The starting design is a 68-residue minibinder that lays two helices against its target, a DUF2384 domain-containing protein from Bosea. All structures and binding changes described here are computed predictions, not measurements.

Target sequence: MTEKFRHRSVVKNLSPEEAGQVILSIIEPRFASADVAYAWFRSEPLTGLSGRSALQLIAEGRAEAFLEYVEAIDAGVYA

Starting binder sequence: SKKMKKLLKKTKRNLKWIIALFIHMLKRIEEDFEKGEISEEEAKRQIKHAIESPEVLLENLLEFVKNN

In silico complex, binder last:
């Protein structure tokens, strides 16, 4: 939780490209490999977020919305 | 062995996250449908995608385990 709050703070002041790189590195451990994480990050339409991928949300300036999506999933892991 | 313990820990975490992702996708579809924001037809399409997306992630996890 604390690490995610720090990352949210940091990405708020980054360009979309910089935010994308940081956020991808944050989510990578949840996937089998970096390549799998990137494919999901780039191409997976996010349910409930107008079918945008993570990369598209971040390019639109909505990095925090994506991080909240990940946090909701993470919370389900620990429930 | 230490390597096997690490592999099992990674596999458990990845699998739990994949399952949580799937359940979260279904929850969002349910919410959108109950609010009237998507049609029944669109909800069915999203459910199909929600099932297919985790299948790909699970196949990739299996391949990772086989190679490590």

On the binder's first helix, Trp17, Ala20, Leu21 and His24 cover a largely hydrophobic target surface that includes Phe31, Trp40, Tyr69, Ile73 and Val77. Farther along, binder Met25, Arg28 and Ile29 meet the target loop around Thr47. From the second helix, binder His49 and Ser53 hydrogen-bond to target Glu44. Every mutation is made in the binder, and each variant is compared with the running best, initially this design.

Mutating leucine 21 to methionine and aspartate 32 to glutamine leaves computed binding about the same. Met21 keeps leucine's packing against target Trp40 and Ile73 but loses Tyr69, while binder His24 picks up target Ala72. Gln32 only grazes the target's Thr47 loop, much as aspartate does. A flexible hydrophobic side chain seems acceptable at position 21, but the starting design remains the running best.

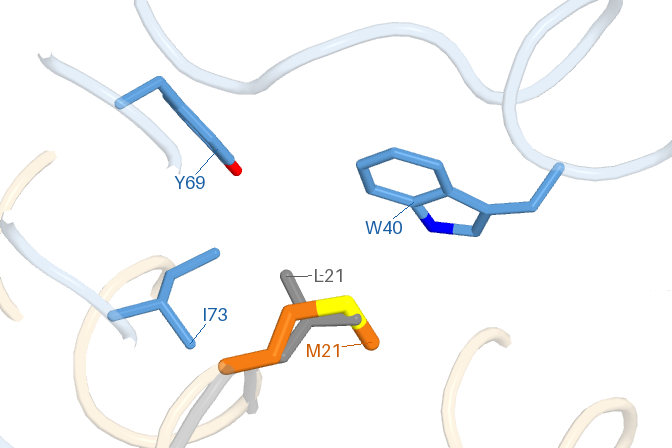
Leucine 21 to methionine, with the old side chain gray, the new one orange, and target Trp40, Tyr69 and Ile73 blue. The close-ups each come from a single predicted structure, whose polar contacts are dashed; the description keeps to bonds found in a majority of the models.

Lysine 16 to tryptophan with leucine 57 to phenylalanine is predicted to impair binding severely. Binder Lys16 originally rests on target Val77, and binder Leu57 on target Phe31 and Trp40. The variant cannot be placed reliably on the target, so its contacts are unknown. Either larger ring might crowd the interface.

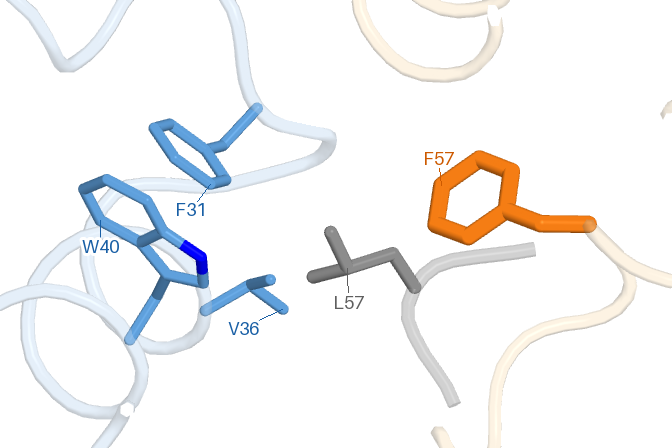
Leucine 57 to phenylalanine, overlaid on the earlier pose beside target Phe31, Val36 and Trp40.

With tryptophan 17 to leucine and aspartate 32 to asparagine, computed binding goes down sharply. Binder Trp17 lies against target Arg30, Phe31, Trp40, Ile73 and Val77 and hydrogen-bonds to Asp74. Leucine can neither span that surface nor donate a side-chain hydrogen bond, and no dependable pose emerges. Since binder Asp32 hardly reaches the target, losing the indole is the likelier cause.

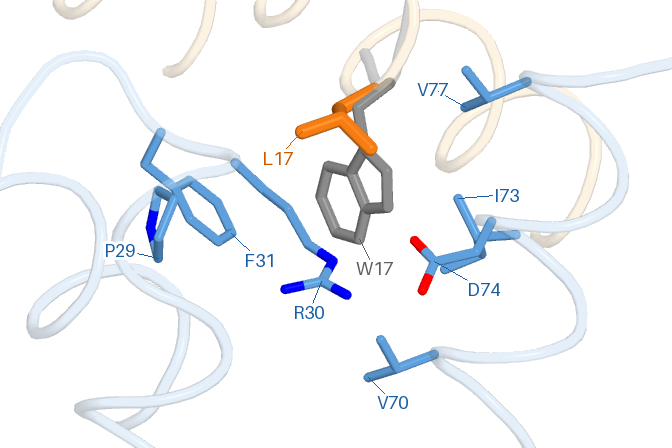
Tryptophan 17 to leucine, superimposed on the earlier pose near target Arg30, Phe31, Ile73 and Asp74.

The variant pairing tryptophan 17 to glutamine with arginine 28 to leucine comes out far behind in the prediction. Its position on the target is uncertain. Glutamine can donate a hydrogen bond but lacks a broad aromatic face, which again suggests that the ring matters. Binder Arg28, which lies along target Thr47, Gly48 and Tyr69, is also replaced, so the effects cannot be separated.

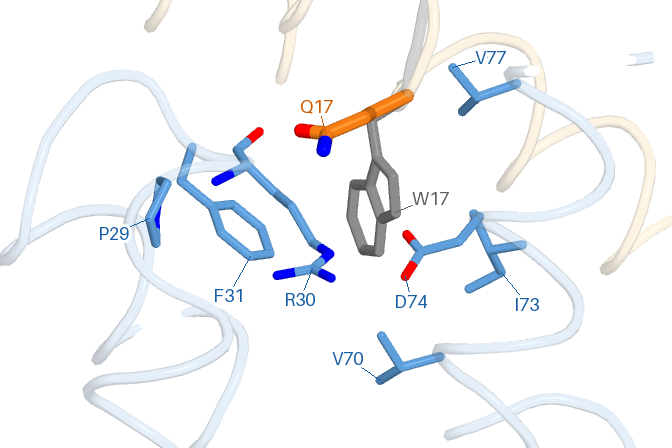
Tryptophan 17 to glutamine, laid over the earlier pose with target Arg30, Phe31, Ile73 and Asp74.

For leucine 21 to glycine together with histidine 24 to serine, the predicted effect is strongly negative. Both original side chains contact target Tyr69 and Ile73, and the leucine also reaches Trp40. Their small replacements yield no trustworthy complex, plausibly because much of that packing surface is gone. Glycine may also loosen the helix.

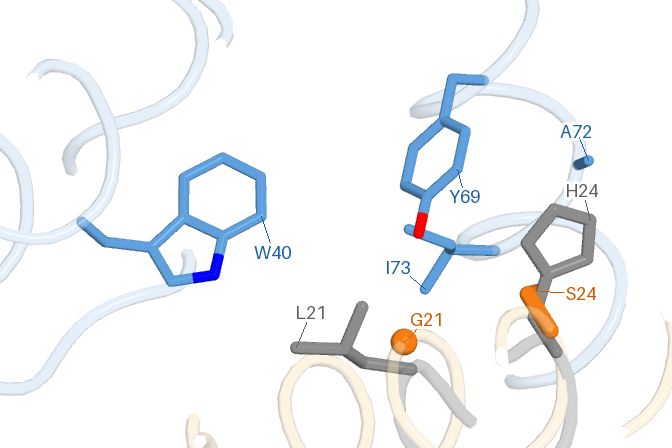
Leucine 21 to glycine and histidine 24 to serine, overlaid on the earlier pose by target Trp40, Tyr69, Ala72 and Ile73.

Changing leucine 21 to phenylalanine and histidine 49 to leucine makes the modelled interface deteriorate greatly. Without a reliable pose, the reasons are inferences. Phenylalanine may be too bulky for leucine's place among target Trp40, Tyr69 and Ile73. Binder His49 touches target Pro45 and hydrogen-bonds to Glu44, a bond that a leucine side chain cannot make.

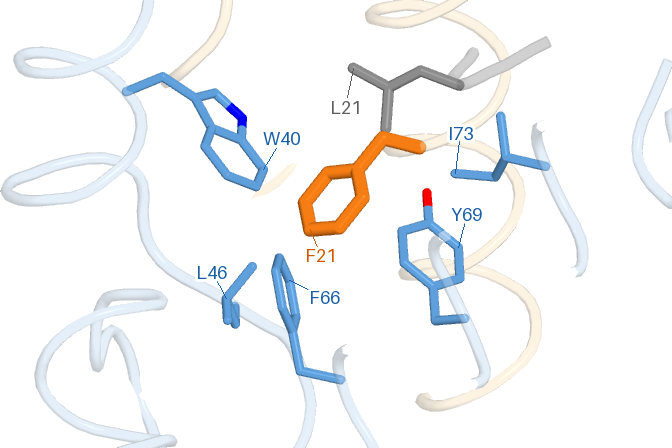
Leucine 21 to phenylalanine among target Trp40, Leu46, Phe66, Tyr69 and Ile73.

Glutamine 46 to leucine plus phenylalanine 64 to leucine sends computed binding far down. Beforehand, binder Gln46 only brushes target Thr47 and binder Phe64 rests on target Ala32. Afterwards the binder has no well-defined placement. These modest contacts do not explain so large a loss.

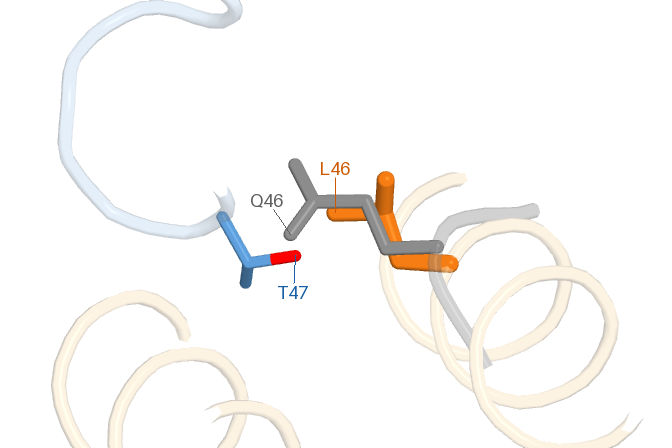
Glutamine 46 to leucine, superimposed on the earlier pose next to target Thr47.

Mutating histidine 49 to glutamine and serine 53 to valine is predicted to impair binding greatly. Both original residues hydrogen-bond to target Glu44, and the variant has no credible bound arrangement. Glutamine could in principle still donate a bond, but valine cannot, so the target's carboxylate may be left short of polar partners.

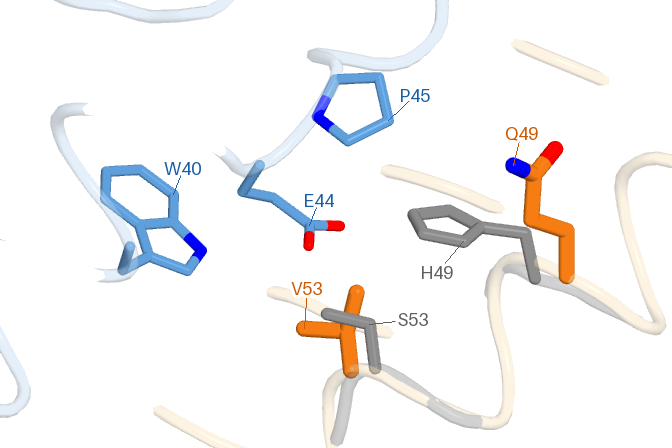
Histidine 49 to glutamine and serine 53 to valine, laid over the earlier pose with target Trp40, Glu44 and Pro45.

With arginine 28 to asparagine and serine 53 to threonine, the modelled interface improves. Asn28 gives up arginine's contact with target Tyr69 but stays against Thr47 and Gly48, adding hydrogen bonds to the backbone and side chain of Thr47. A short amide appears well matched to this loop. Thr53 retains the hydrogen bond to target Glu44 and, with its extra methyl group, now packs against that residue too. Binder His49 also gains packing there, while binder Leu57 loses target Trp40. Either mutation could account for the gain, and both enter the running best.

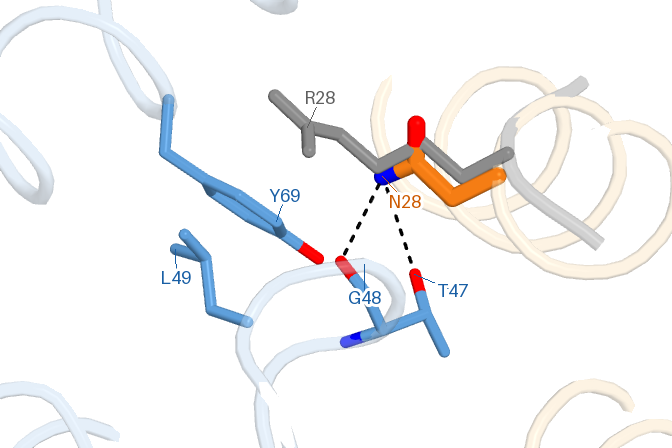
Arginine 28 to asparagine beside target Thr47, Gly48, Leu49 and Tyr69.

Phenylalanine 64 to tyrosine with asparagine 67 to glutamate comes out ahead in the prediction. Binder Phe64 by now only skims target Ala32, as does the tyrosine, and position 67 has no persistent target contact in either form. The contacts offer no explanation, though a more polar helix end may suit exposure to solvent. Both mutations are carried forward.

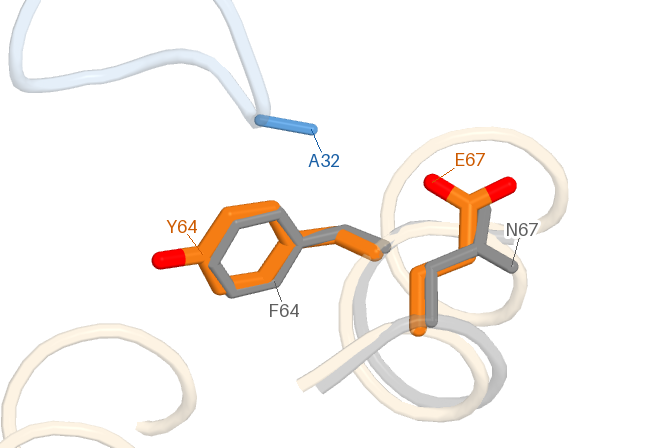
Phenylalanine 64 to tyrosine and asparagine 67 to glutamate, shown with target Ala32.

For isoleucine 23 to lysine and lysine 35 to asparagine, the predicted effect is positive. Neither position engages the target consistently, before or after, so any benefit is presumably indirect. One possibility is that lysine suits an exposed helix position better than the hydrophobic, branched isoleucine. This variant becomes the running best.

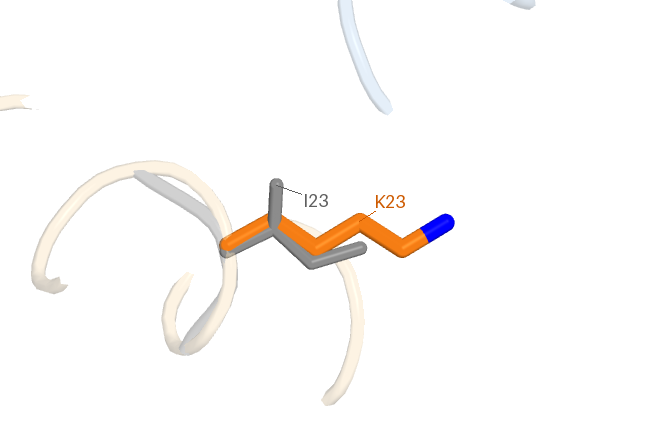
Isoleucine 23 to lysine, with no target residue near enough to draw.

When the mutations are lysine 10 to leucine and leucine 57 to valine, computed binding goes down steeply. In the running best, binder Lys10 hydrogen-bonds to the backbone of target Phe31 and Ala32, and binder Leu57 leans on that same phenylalanine. Leucine has no amino group for those bonds, and the shorter valine may not reach the ring. Either could be why the variant finds no convincing pose.

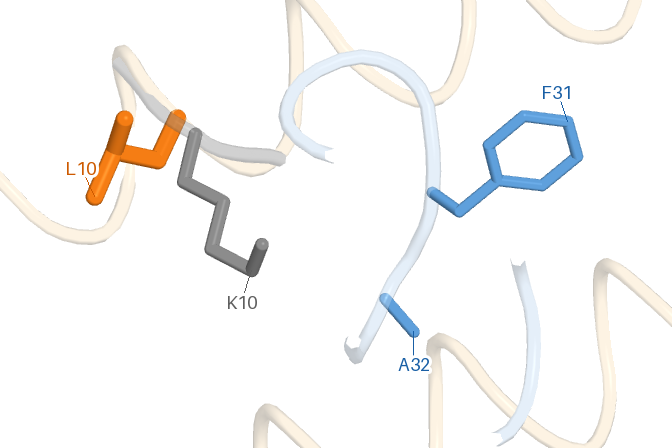
Lysine 10 to leucine, overlaid on the earlier pose near target Phe31 and Ala32.

Asparagine 28 to leucine combined with isoleucine 29 to proline has a strongly negative predicted effect. Both original residues contact target Thr47, and the variant's placement is unresolved. Leucine cannot reproduce asparagine's side-chain hydrogen bonds, while proline, lacking a backbone NH, is likely to distort the helix where it meets the target loop.

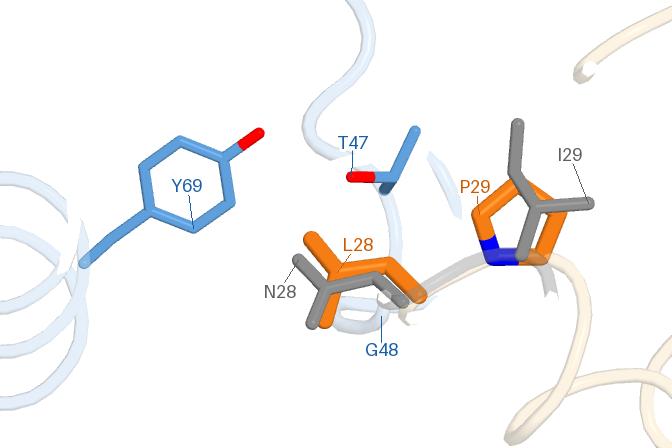
Asparagine 28 to leucine and isoleucine 29 to proline, superimposed on the earlier pose with target Thr47, Gly48 and Tyr69.

A variant with methionine 25 to serine and isoleucine 29 to leucine comes out behind in the prediction. Ser25 still touches target Thr47 and adds a backbone hydrogen bond to it, but Leu29 scarcely reaches that threonine, where isoleucine packs against it. The new bond apparently does not make up for thinner nonpolar cover of the loop.

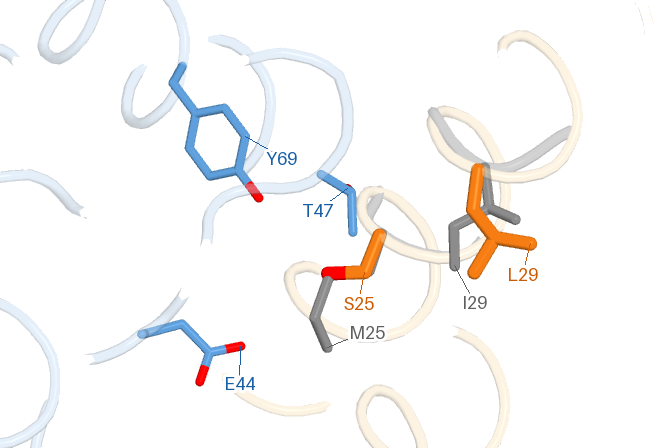
Methionine 25 to serine and isoleucine 29 to leucine near target Glu44, Thr47 and Tyr69.

With lysine 23 to isoleucine and aspartate 32 to lysine, the modelled interface deteriorates markedly. Position 23 stays clear of the target, and Lys32 loses aspartate's faint contact with target Gly48. Farther away, binder Trp17 loses its hydrogen bond to target Asp74, and binder His49 loses both bonding and packing with target Glu44. The starting design has Ile23 and makes both bonds, which casts suspicion on the charge reversal at position 32 without isolating it.

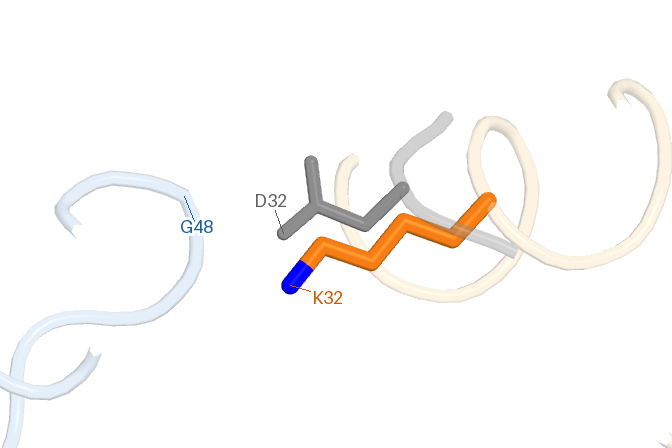
Aspartate 32 to lysine, shown with target Gly48.

Methionine 25 to asparagine with histidine 49 to arginine comes out roughly level in the prediction. Asn25 stays against target Thr47 and adds hydrogen bonds to it and Tyr69. Arg49 forms a salt bridge with target Glu44 in place of histidine's hydrogen bond. Meanwhile, binder Leu21 trades target Trp40 for Tyr69, and binder Asn28 loses target Gly48. Gains and losses seem to cancel, and the running best is unchanged.

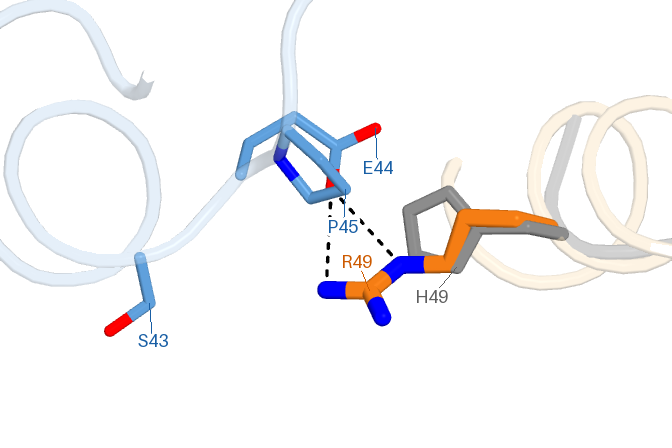
Histidine 49 to arginine beside target Ser43, Glu44 and Pro45.

Alanine 20 to valine and glutamine 46 to methionine are together predicted to impair binding substantially. Val20 meets target Ile73, Gly76 and Val77 just as alanine does, and position 46 remains at the fringe of target Thr47, so the contacts leave the loss unexplained. The close approach to the target helix at Gly76 may leave too little room for a branched side chain.

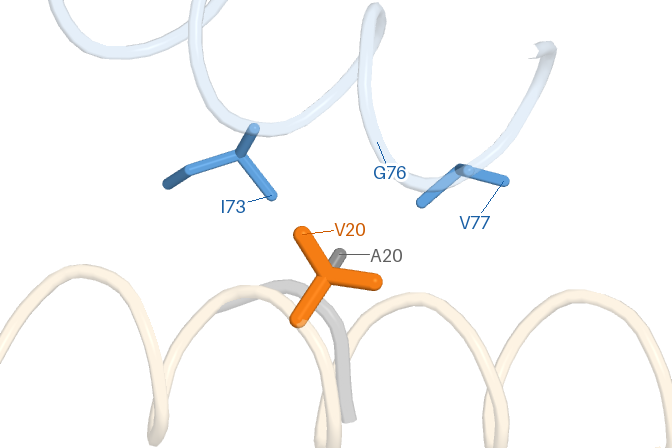
Alanine 20 to valine against target Ile73, Gly76 and Val77.

On mutating alanine 20 to asparagine and leucine 21 to phenylalanine, computed binding goes down by a wide margin. Asn20 hydrogen-bonds to the backbone of target Ile73 but loses Val77. Phe21 keeps target Trp40 and Ile73 and adds Glu44, Leu46 and Tyr69. Binder Trp17 gains target Val70 but loses its bond to Asp74, and binder Asn14 loses its bond to the backbone of target Pro29. The added bulk may shift the helix, making new contacts at the expense of established hydrogen bonds.

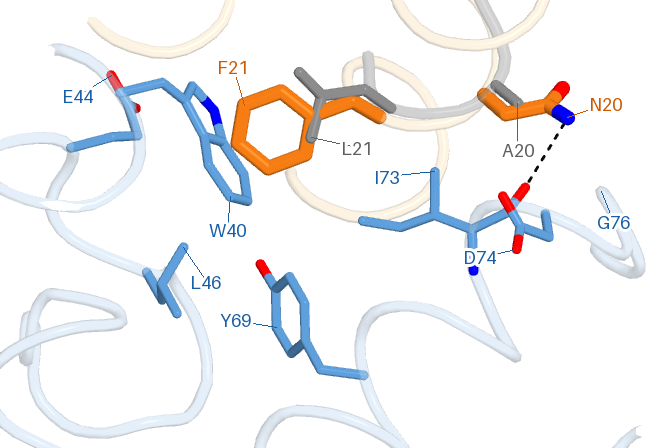
Alanine 20 to asparagine and leucine 21 to phenylalanine among target Trp40, Glu44, Leu46, Tyr69 and Ile73.

The best design overall comes out far ahead of the start in the prediction, with a confidently modelled interface. It carries isoleucine 23 to lysine, arginine 28 to asparagine, lysine 35 to asparagine, serine 53 to threonine, phenylalanine 64 to tyrosine and asparagine 67 to glutamate.

Final binder sequence: SKKMKKLLKKTKRNLKWIIALFKHMLKNIEEDFENGEISEEEAKRQIKHAIETPEVLLENLLEYVKEN

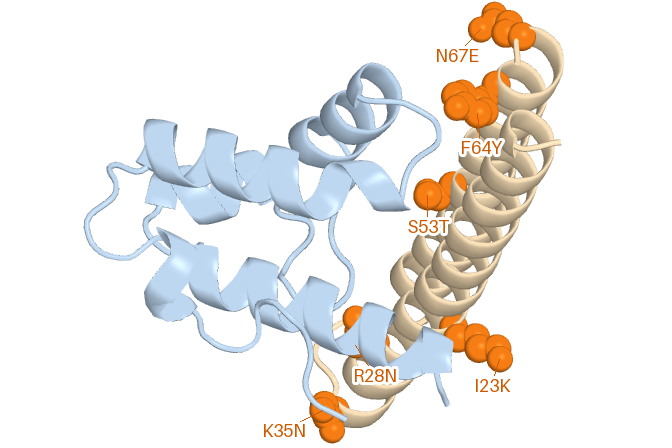
The whole final complex, with the target pale blue, the binder pale orange, and side chains that differ from the start as orange spheres.

Because the mutations come in pairs, preferences at single positions are inferred. The predictions favor a binder centred on Trp17, whose ring covers the target's hydrophobic surface while bonding to target Asp74. Beside it they favor a small Ala20, a medium, nonaromatic hydrophobic residue at 21 (leucine or methionine), and His24 against target Tyr69 and Ile73.

Around that core, the predictions favor polar partners for the target's loops: binder Lys10 for the backbone of target Phe31 and Ala32, binder Asn28 for target Thr47 with binder Ile29 packed alongside, and donors at binder positions 49 (histidine or arginine) and 53 (threonine) for target Glu44. Polar residues away from the main contacts, such as binder Lys23 and Glu67, also accompany better computed binding. The changes to avoid, by these predictions, are replacing the central tryptophan, adding bulk at 20 and 21, stripping the side chains at 21 and 24, exchanging the loop-facing donors for hydrophobic residues, putting proline in the contact helix, and probably placing a positive charge at 32.